Mutating a nanobody against ribosomal silencing factor RsfS

This site on bacterial ribosomal silencing factor RsfS mixes aromatic and aliphatic side chains with acidic ones, spread over strands, helices and loops. A binder has to cover the nonpolar surface while leaving charged and backbone groups either paired or open to water. All structures and binding effects here come from computation, not measurement.

Target sequence: MIGQHFDHFGSDAMVQTSPGSTVNDKMTDRTLSPKPVIRSSRDLARFCARSAAEKKCTDIIAIEISAIDGAPADWFVIATCASEQQIRAVAEYIEQQTASASVPAPRTEGWEALQWVILDYFDVVVHLMRVEARSFYKLESLWGDGLFFMLSADGRLIRQRHSH

Starting nanobody: QVQLVESGGGLVQAGGSLRLSCAASGSISSFLFLGWYRQAPGKQRELVAAIIVRGAIGYADSVKGRFTLSRDNAKNTVYLQMNSLKPEDTAVYYCNVGSSENYWGQGTQVTVSS

The predicted pose of the binder on its target:
Amino acid sequence: MIGQHFDHFGSDAMVQTSPGSTVNDKMTDRTLSPKPVIRSSRDLARFCARSAAEKKCTDIIAIEISAIDGAPADWFVIATCASEQQIRAVAEYIEQQTASASVPAPRTEGWEALQWVILDYFDVVVHLMRVEARSFYKLESLWGDGLFFMLSADGRLIRQRHSH
Amino acid sequence: QVQLVESGGGLVQAGGSLRLSCAASGSISSFLFLGWYRQAPGKQRELVAAIIVRGAIGYADSVKGRFTLSRDNAKNTVYLQMNSLKPEDTAVYYCNVGSSENYWGQGTQVTVSS
Repeated sequence: MIGQHFDHFGSDAMVQTSPGSTVNDKMTDRTLSPKPVIRSSRDLARFCARSAAEKKCTDIIAIEISAIDGAPADWFVIATCASEQQIRAVAEYIEQQTASASVPAPRTEGWEALQWVILDYFDVVVHLMRVEARSFYKLESLWGDGLFFMLSADGRLIRQRHSH
Repeated sequence: QVQLVESGGGLVQAGGSLRLSCAASGSISSFLFLGWYRQAPGKQRELVAAIIVRGAIGYADSVKGRFTLSRDNAKNTVYLQMNSLKPEDTAVYYCNVGSSENYWGQGTQVTVSS
């Protein structure tokens, strides 16, 4: 009886399934796409990076900056988008996915020009940038003392050595 | 739409100081990014310093300890205090607020003579 709703991710239809039923909303949700439980800023950073990757952003990096004196957050997540339409779609998708995970809505900026959209979740700040903006401004150069991670194909954050 | 006007550039000898101002036509208190960029002839525009979310300030390595970024919300103005200037700091300096790159003004020229 998994009849309770634990979650904002699952279908909240009643959770009870017949014994022996293989078509179960809860089993399917759990085995095919378990929603991550966000217990930390690292979990949130990974969740945002995965969401950007699901919407085909490229060059996705996460920077842990929590050990830097005066850091504004624990993590930056930076992703490249190929078009204004993709920036809008990705930003909206990330907000929807984090809301489904019971994460408070972010403060946002950059919607007018759609060249560089910021989603500020307090502990994690997401930067969605057009290719041209990403390569021109090189925002990550201000955080070279942070710990740099890439997103693996299976959705894990993999530590990398930052090169200038 | 916000207009940005940079001022305070000029010619200065190496070791000297300049203070750049960026006056905005509207409130800057709600922006999540306030930054100074510079572009020297033949080089790509580079981020020099920024005030980011909740007031944290980052500096490029080449200017740390010499440049100080600040803001005055009542005047809707961002300042860049530049000390111990070097010939390598010669560039046109631009400010940007928010995440819009479509609002680059004409900039202000800084020239540091040796």

Numbering is sequential along each chain, rather than by an antibody scheme. At the start, the binder's CDR1 lies against target Glu109, Trp116 and Ile118, and CDR3 also meets Trp116. CDR2 covers the region around target Pro72, Phe76 and Asp120, while the framework reaches target Phe136, Tyr137 and Leu142. Each trial mutates the best binder so far, called the reference, and is compared with it.

Trial 1. F33L, S99N and E101Y together are predicted to boost binding. In CDR1, Leu33 keeps the contact with target Trp116 and adds Tyr137. In CDR3, Asn99 loses serine's hydrogen bond to the target's Trp116 backbone, but Tyr101 lies against target Glu132, Phe136 and Tyr137, bonding to the last through its backbone. No single mutation can be credited, and all three enter the reference.

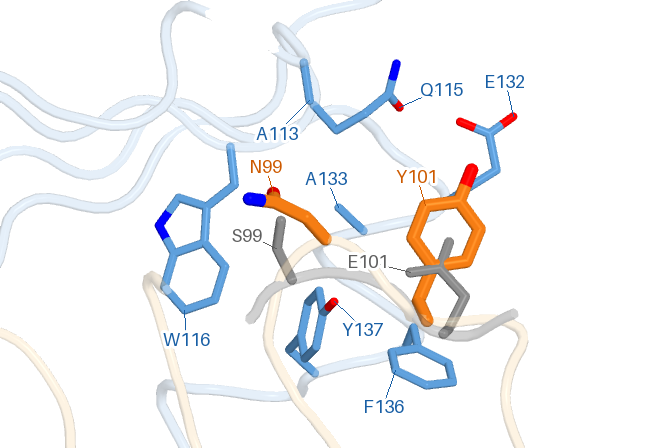
E101Y and S99N near target Trp116, Phe136 and Tyr137, with the old binder laid onto the new pose, old side chains gray, new ones orange and target residues blue. Throughout, dashed lines are the polar contacts of just the one model drawn; the description keeps to bonds found in a majority of the models.

Trial 2. G98L is predicted to weaken binding greatly. This CDR3 glycine only grazes target Tyr137, whereas leucine presses against both Trp116 and Tyr137. Binder Tyr37 and Ser100 lose their hydrogen bonds to target Tyr137, suggesting that the added bulk disturbs its neighbors.

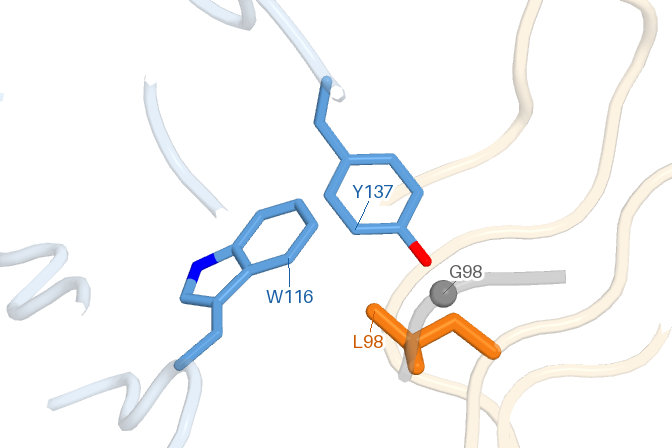
G98L beside target Trp116 and Tyr137.

Trial 3. With V53L, predicted binding is reduced. The CDR2 valine touches target Pro72, Phe76, Ile118 and Val125. Leucine loses Ile118, and the same hydrogen bonds to target Tyr137 disappear. The shorter side chain probably fits this nonpolar patch better.

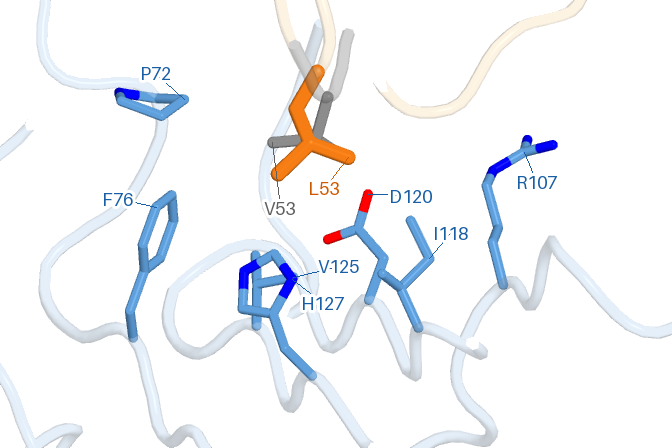
V53L among target Pro72, Phe76, Ile118 and Val125.

Trial 4. Combining F31Y, L33W and V53I is predicted to diminish binding. Binder Trp33 extends to target Leu139 and Leu142, but binder Ile53 gives up target Pro72 and Phe76, and position 31 stays peripheral. The CDR2 loss may outweigh the larger ring's reach, though neither is isolated.

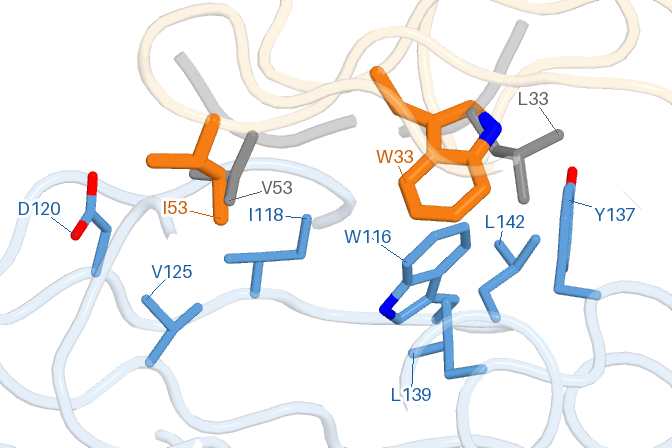
V53I and L33W with target Trp116, Ile118, Val125 and Leu142.

Trial 5. F31Y, L32I and G58F leave predicted binding greatly reduced. Binder Ile32 loses target Trp116, while Phe58 in CDR2 rests on target Leu142 and Trp143, which glycine hardly reached. The binder shifts, and its Lys64 loses a salt bridge to target Asp145. Accommodating the rigid ring is one possible cause.

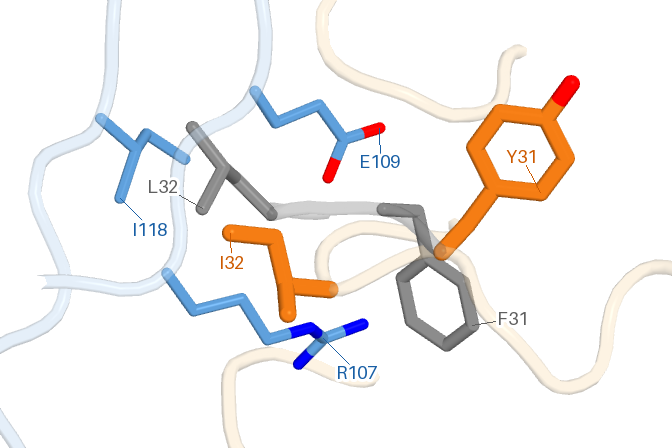
L32I and F31Y near target Glu109 and Ile118, with the old binder laid onto the new pose.

Trial 6. A56P, G58F and Y101S are predicted to weaken binding. In CDR2, position 56 trades target Pro72 for Trp143, which binder Phe58 also touches. Binder Ser101 keeps none of tyrosine's contacts. The pose moves again, and the cost cannot be assigned to one mutation.

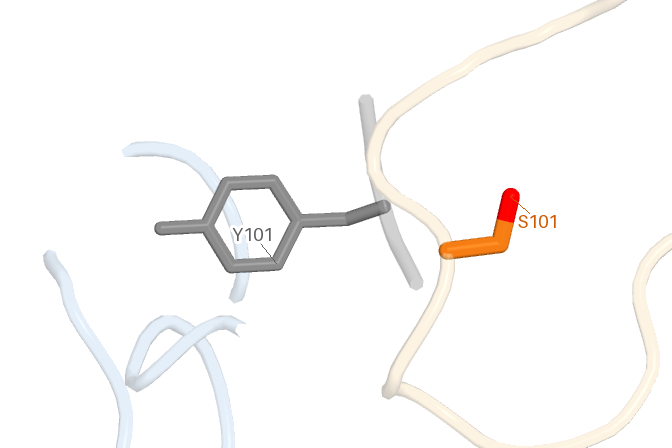
Y101S, with the old binder laid onto the new pose and no target residue close enough to draw.

Trial 7. After L32F, V53I and Y101F, predicted binding is sharply reduced. Binder Phe101 still covers target Phe136 and Tyr137 but lacks the backbone hydrogen bond. Binder Phe32 loses target Trp116, and binder Ile53 retains only target Val125. Larger side chains at 32 and 53 seem to fit less closely.

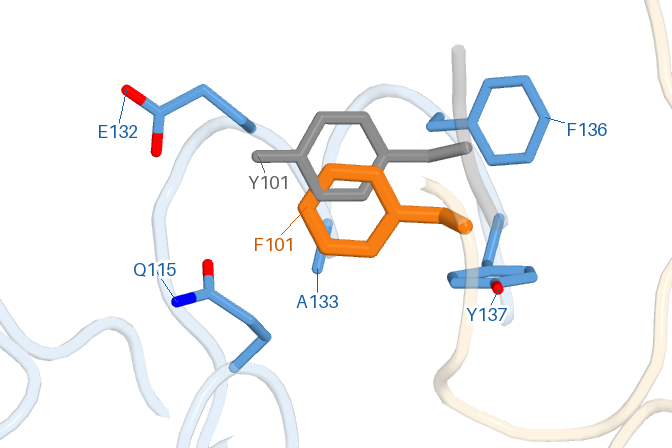
Y101F beside target Gln115, Phe136 and Tyr137.

Trial 8. Y101E leaves predicted binding essentially unchanged. The restored glutamate makes no persistent contact, while binder Val53 and Arg54 gain packing against target Asp120. The tyrosine thus appears dispensable, pointing to F33L, S99N or both as the source of the gain in trial 1. The reference keeps Tyr101.

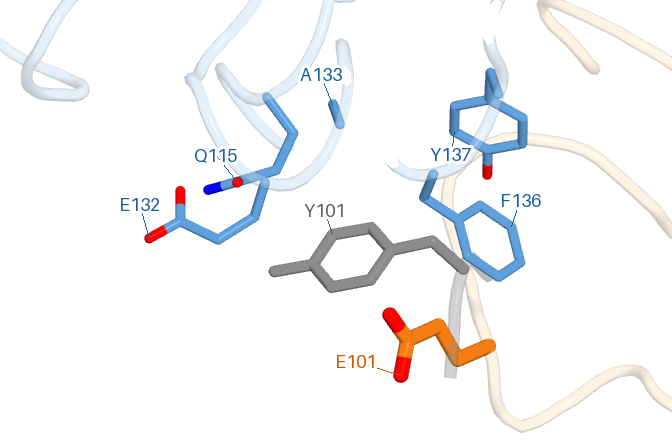
Y101E with target Glu132, Phe136 and Tyr137.

Trial 9. G58K is predicted to diminish binding greatly. Lysine touches target Leu142 and hydrogen-bonds to its backbone, but binder Ile52 loses target Phe76, and binder Tyr37 loses its hydrogen bond. A charged group may be costly to place beside this nonpolar surface.

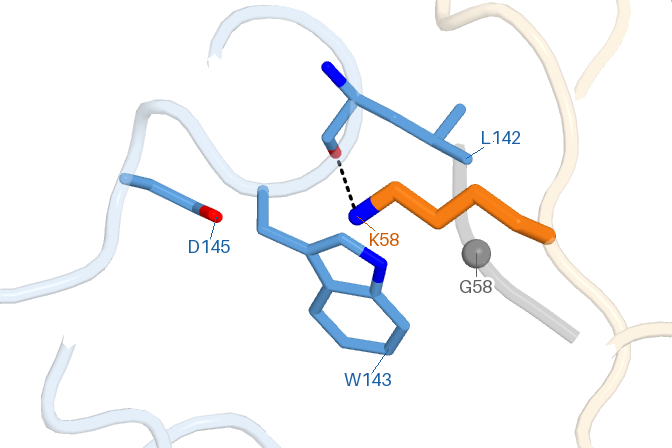
G58K near target Leu142, Trp143 and Asp145.

Trial 10. G58V is predicted to strengthen binding. Valine settles against target Leu142 and Trp143, plausibly filling space that glycine left open without adding a charge. Nearby, binder Ile52 gains target Pro72, and binder Val53 and Arg54 pack against target Asp120. Val58 joins the reference.

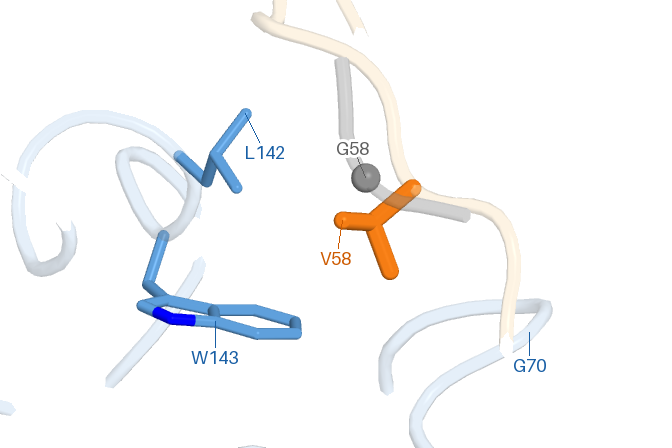
G58V near target Gly70, Leu142 and Trp143.

Trial 11. With I52N, predicted binding is greatly reduced. This CDR2 isoleucine sits among target Pro72, Phe76 and Trp143. The variant cannot be placed reliably, so its contacts are unknown, but a polar amide is probably a poor match for those rings.

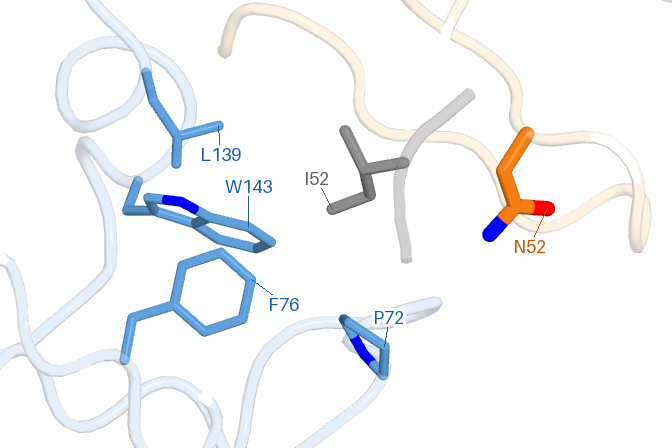
I52N laid onto the earlier design's pose, with target Pro72, Phe76 and Trp143.

Trial 12. With V58M, predicted binding is improved. Methionine keeps target Leu142 and Trp143 and also reaches the target loop at Gly70 and Ala71. It is long and flexible like lysine but uncharged, which may explain their opposite outcomes. Met58 is carried forward.

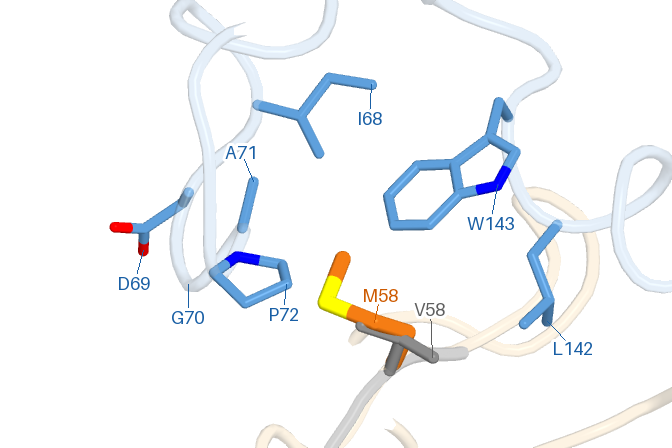
V58M with target Gly70, Ala71, Leu142 and Trp143.

Trial 13. F31S, R54F and A56Y are predicted to weaken binding severely. No dependable pose emerges. In the reference, binder Arg54 forms a salt bridge with target Asp120 and hydrogen-bonds to the target backbone at Pro72 and Phe122. Phenylalanine can do neither, a likely cost, although the other mutations may contribute.

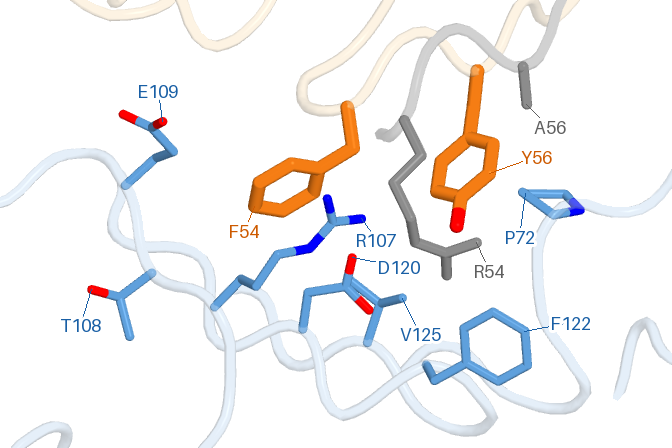
R54F and A56Y with target Pro72, Asp120 and Phe122.

Trial 14. V97S, N102D and Y103F leave predicted binding much reduced. These CDR3 positions have little contact before or after, so their own contacts do not explain the result. The effect may be indirect, since binder Tyr37 loses its hydrogen bond and binder Val53 loses target Phe76 and Asp120.

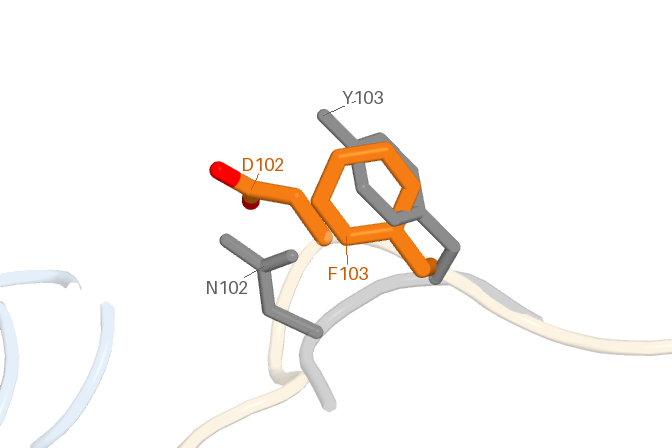
N102D and Y103F, with the old binder laid onto the new pose and no target residue close enough to draw.

Trial 15. I52L is predicted to diminish binding sharply. Leucine matches isoleucine in size and nonpolar character, yet the variant has no reliable placement. Together with I52N, this suggests that target Pro72, Phe76 and Trp143 favor isoleucine's particular branching as well as its hydrophobicity.

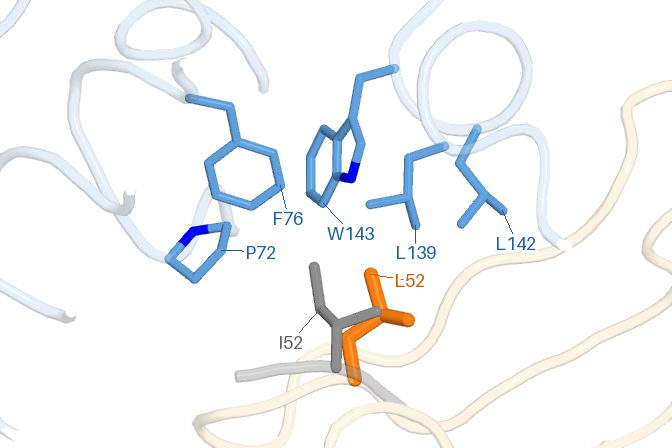
I52L among target Pro72, Phe76 and Trp143.

Trial 16. For A50R, Y101F and Y103F, predicted binding is greatly reduced. Binder Ala50 only brushes target Leu142, whereas arginine reaches target Trp116. Binder Phe101 packs broadly around target Phe136, but the pose shifts and binder Leu32 loses target Trp116. A bulky, charged residue at 50 may be displacing the interface.

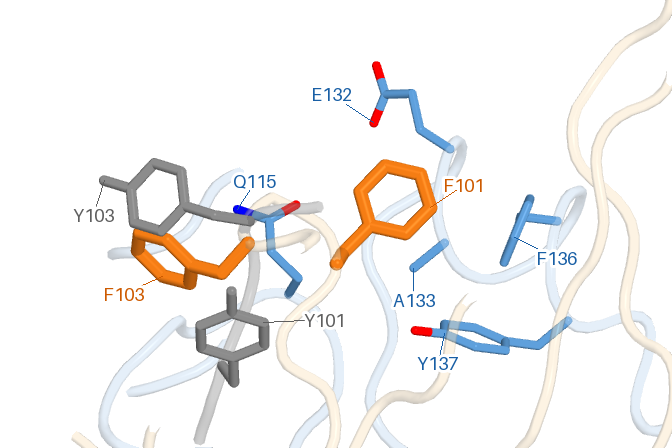
Y101F and Y103F with target Phe136 and Tyr137, the old binder laid onto the new pose.

Trial 17. V53L, G98R and S100G together are predicted to weaken binding greatly. The modelled complex is too uncertain to yield contacts. V53L was already unfavorable alone, and arginine, like leucine before it, adds bulk where binder Gly98 skirts target Trp116 and Tyr137. Both may contribute.

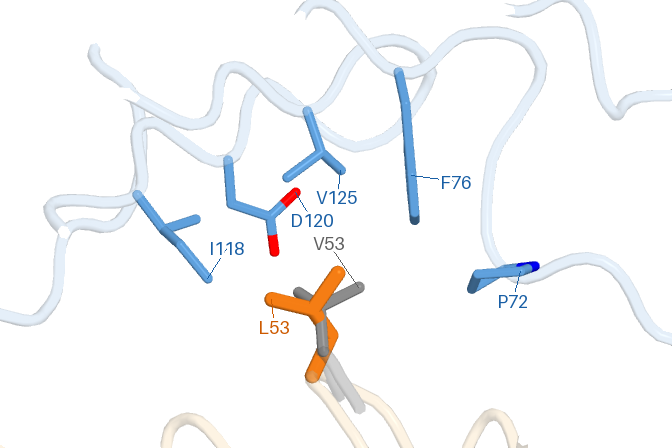
V53L with target Pro72, Phe76, Ile118 and Val125.

Trial 18. L32I is predicted to diminish binding. Both isomers touch target Glu109, Trp116 and Ile118, and binder Arg45 even gains a backbone hydrogen bond to target Lys138. The contacts do not account for the loss.

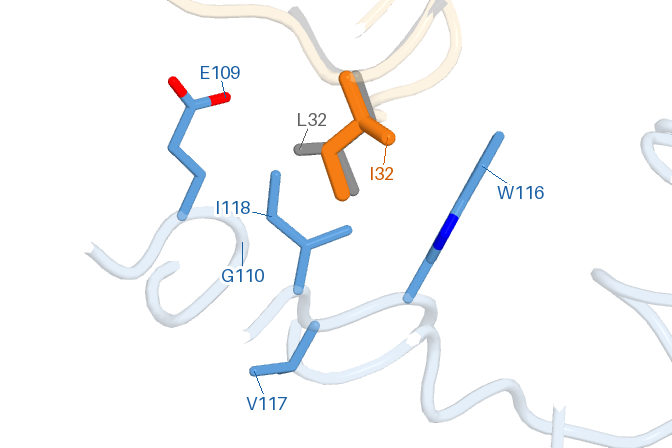
L32I beside target Glu109, Trp116 and Ile118.

The best design is the reference from trial 12, carrying F33L, G58M, S99N and E101Y. Its predicted binding is greatly improved over the start, and its interface is modelled with confidence.

Final nanobody: QVQLVESGGGLVQAGGSLRLSCAASGSISSFLLLGWYRQAPGKQRELVAAIIVRGAIMYADSVKGRFTLSRDNAKNTVYLQMNSLKPEDTAVYYCNVGNSYNYWGQGTQVTVSS

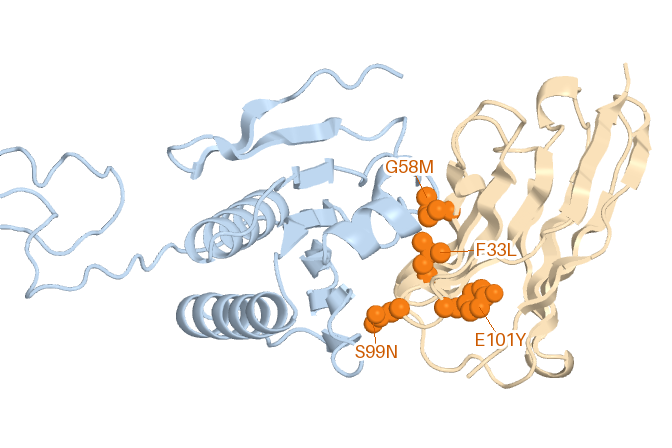
The final complex, with the target pale blue, the binder pale orange and side chains that differ from the start as orange spheres.

Against this target, the predictions favor closely fitted aliphatic side chains. In CDR2, Ile52 and Val53 cover the patch around target Pro72 and Phe76, and position 58 does best with a flexible, nonpolar methionine against target Leu142 and Trp143. Binder Arg54 supplies a charged partner for target Asp120. In CDR1, Leu32 and Leu33 cover target Trp116. The hydrogen bond from framework Tyr37 to the target's Tyr137 backbone appears worth preserving, since many poorer variants lose it, while binder position 101 accepts either tyrosine or glutamate.

The predictions disfavor bulk at binder position 98, lysine at 58, a polar residue at 52, and even conservative aliphatic swaps at 32, 52 and 53. They favor added contact where it leaves the existing fit intact.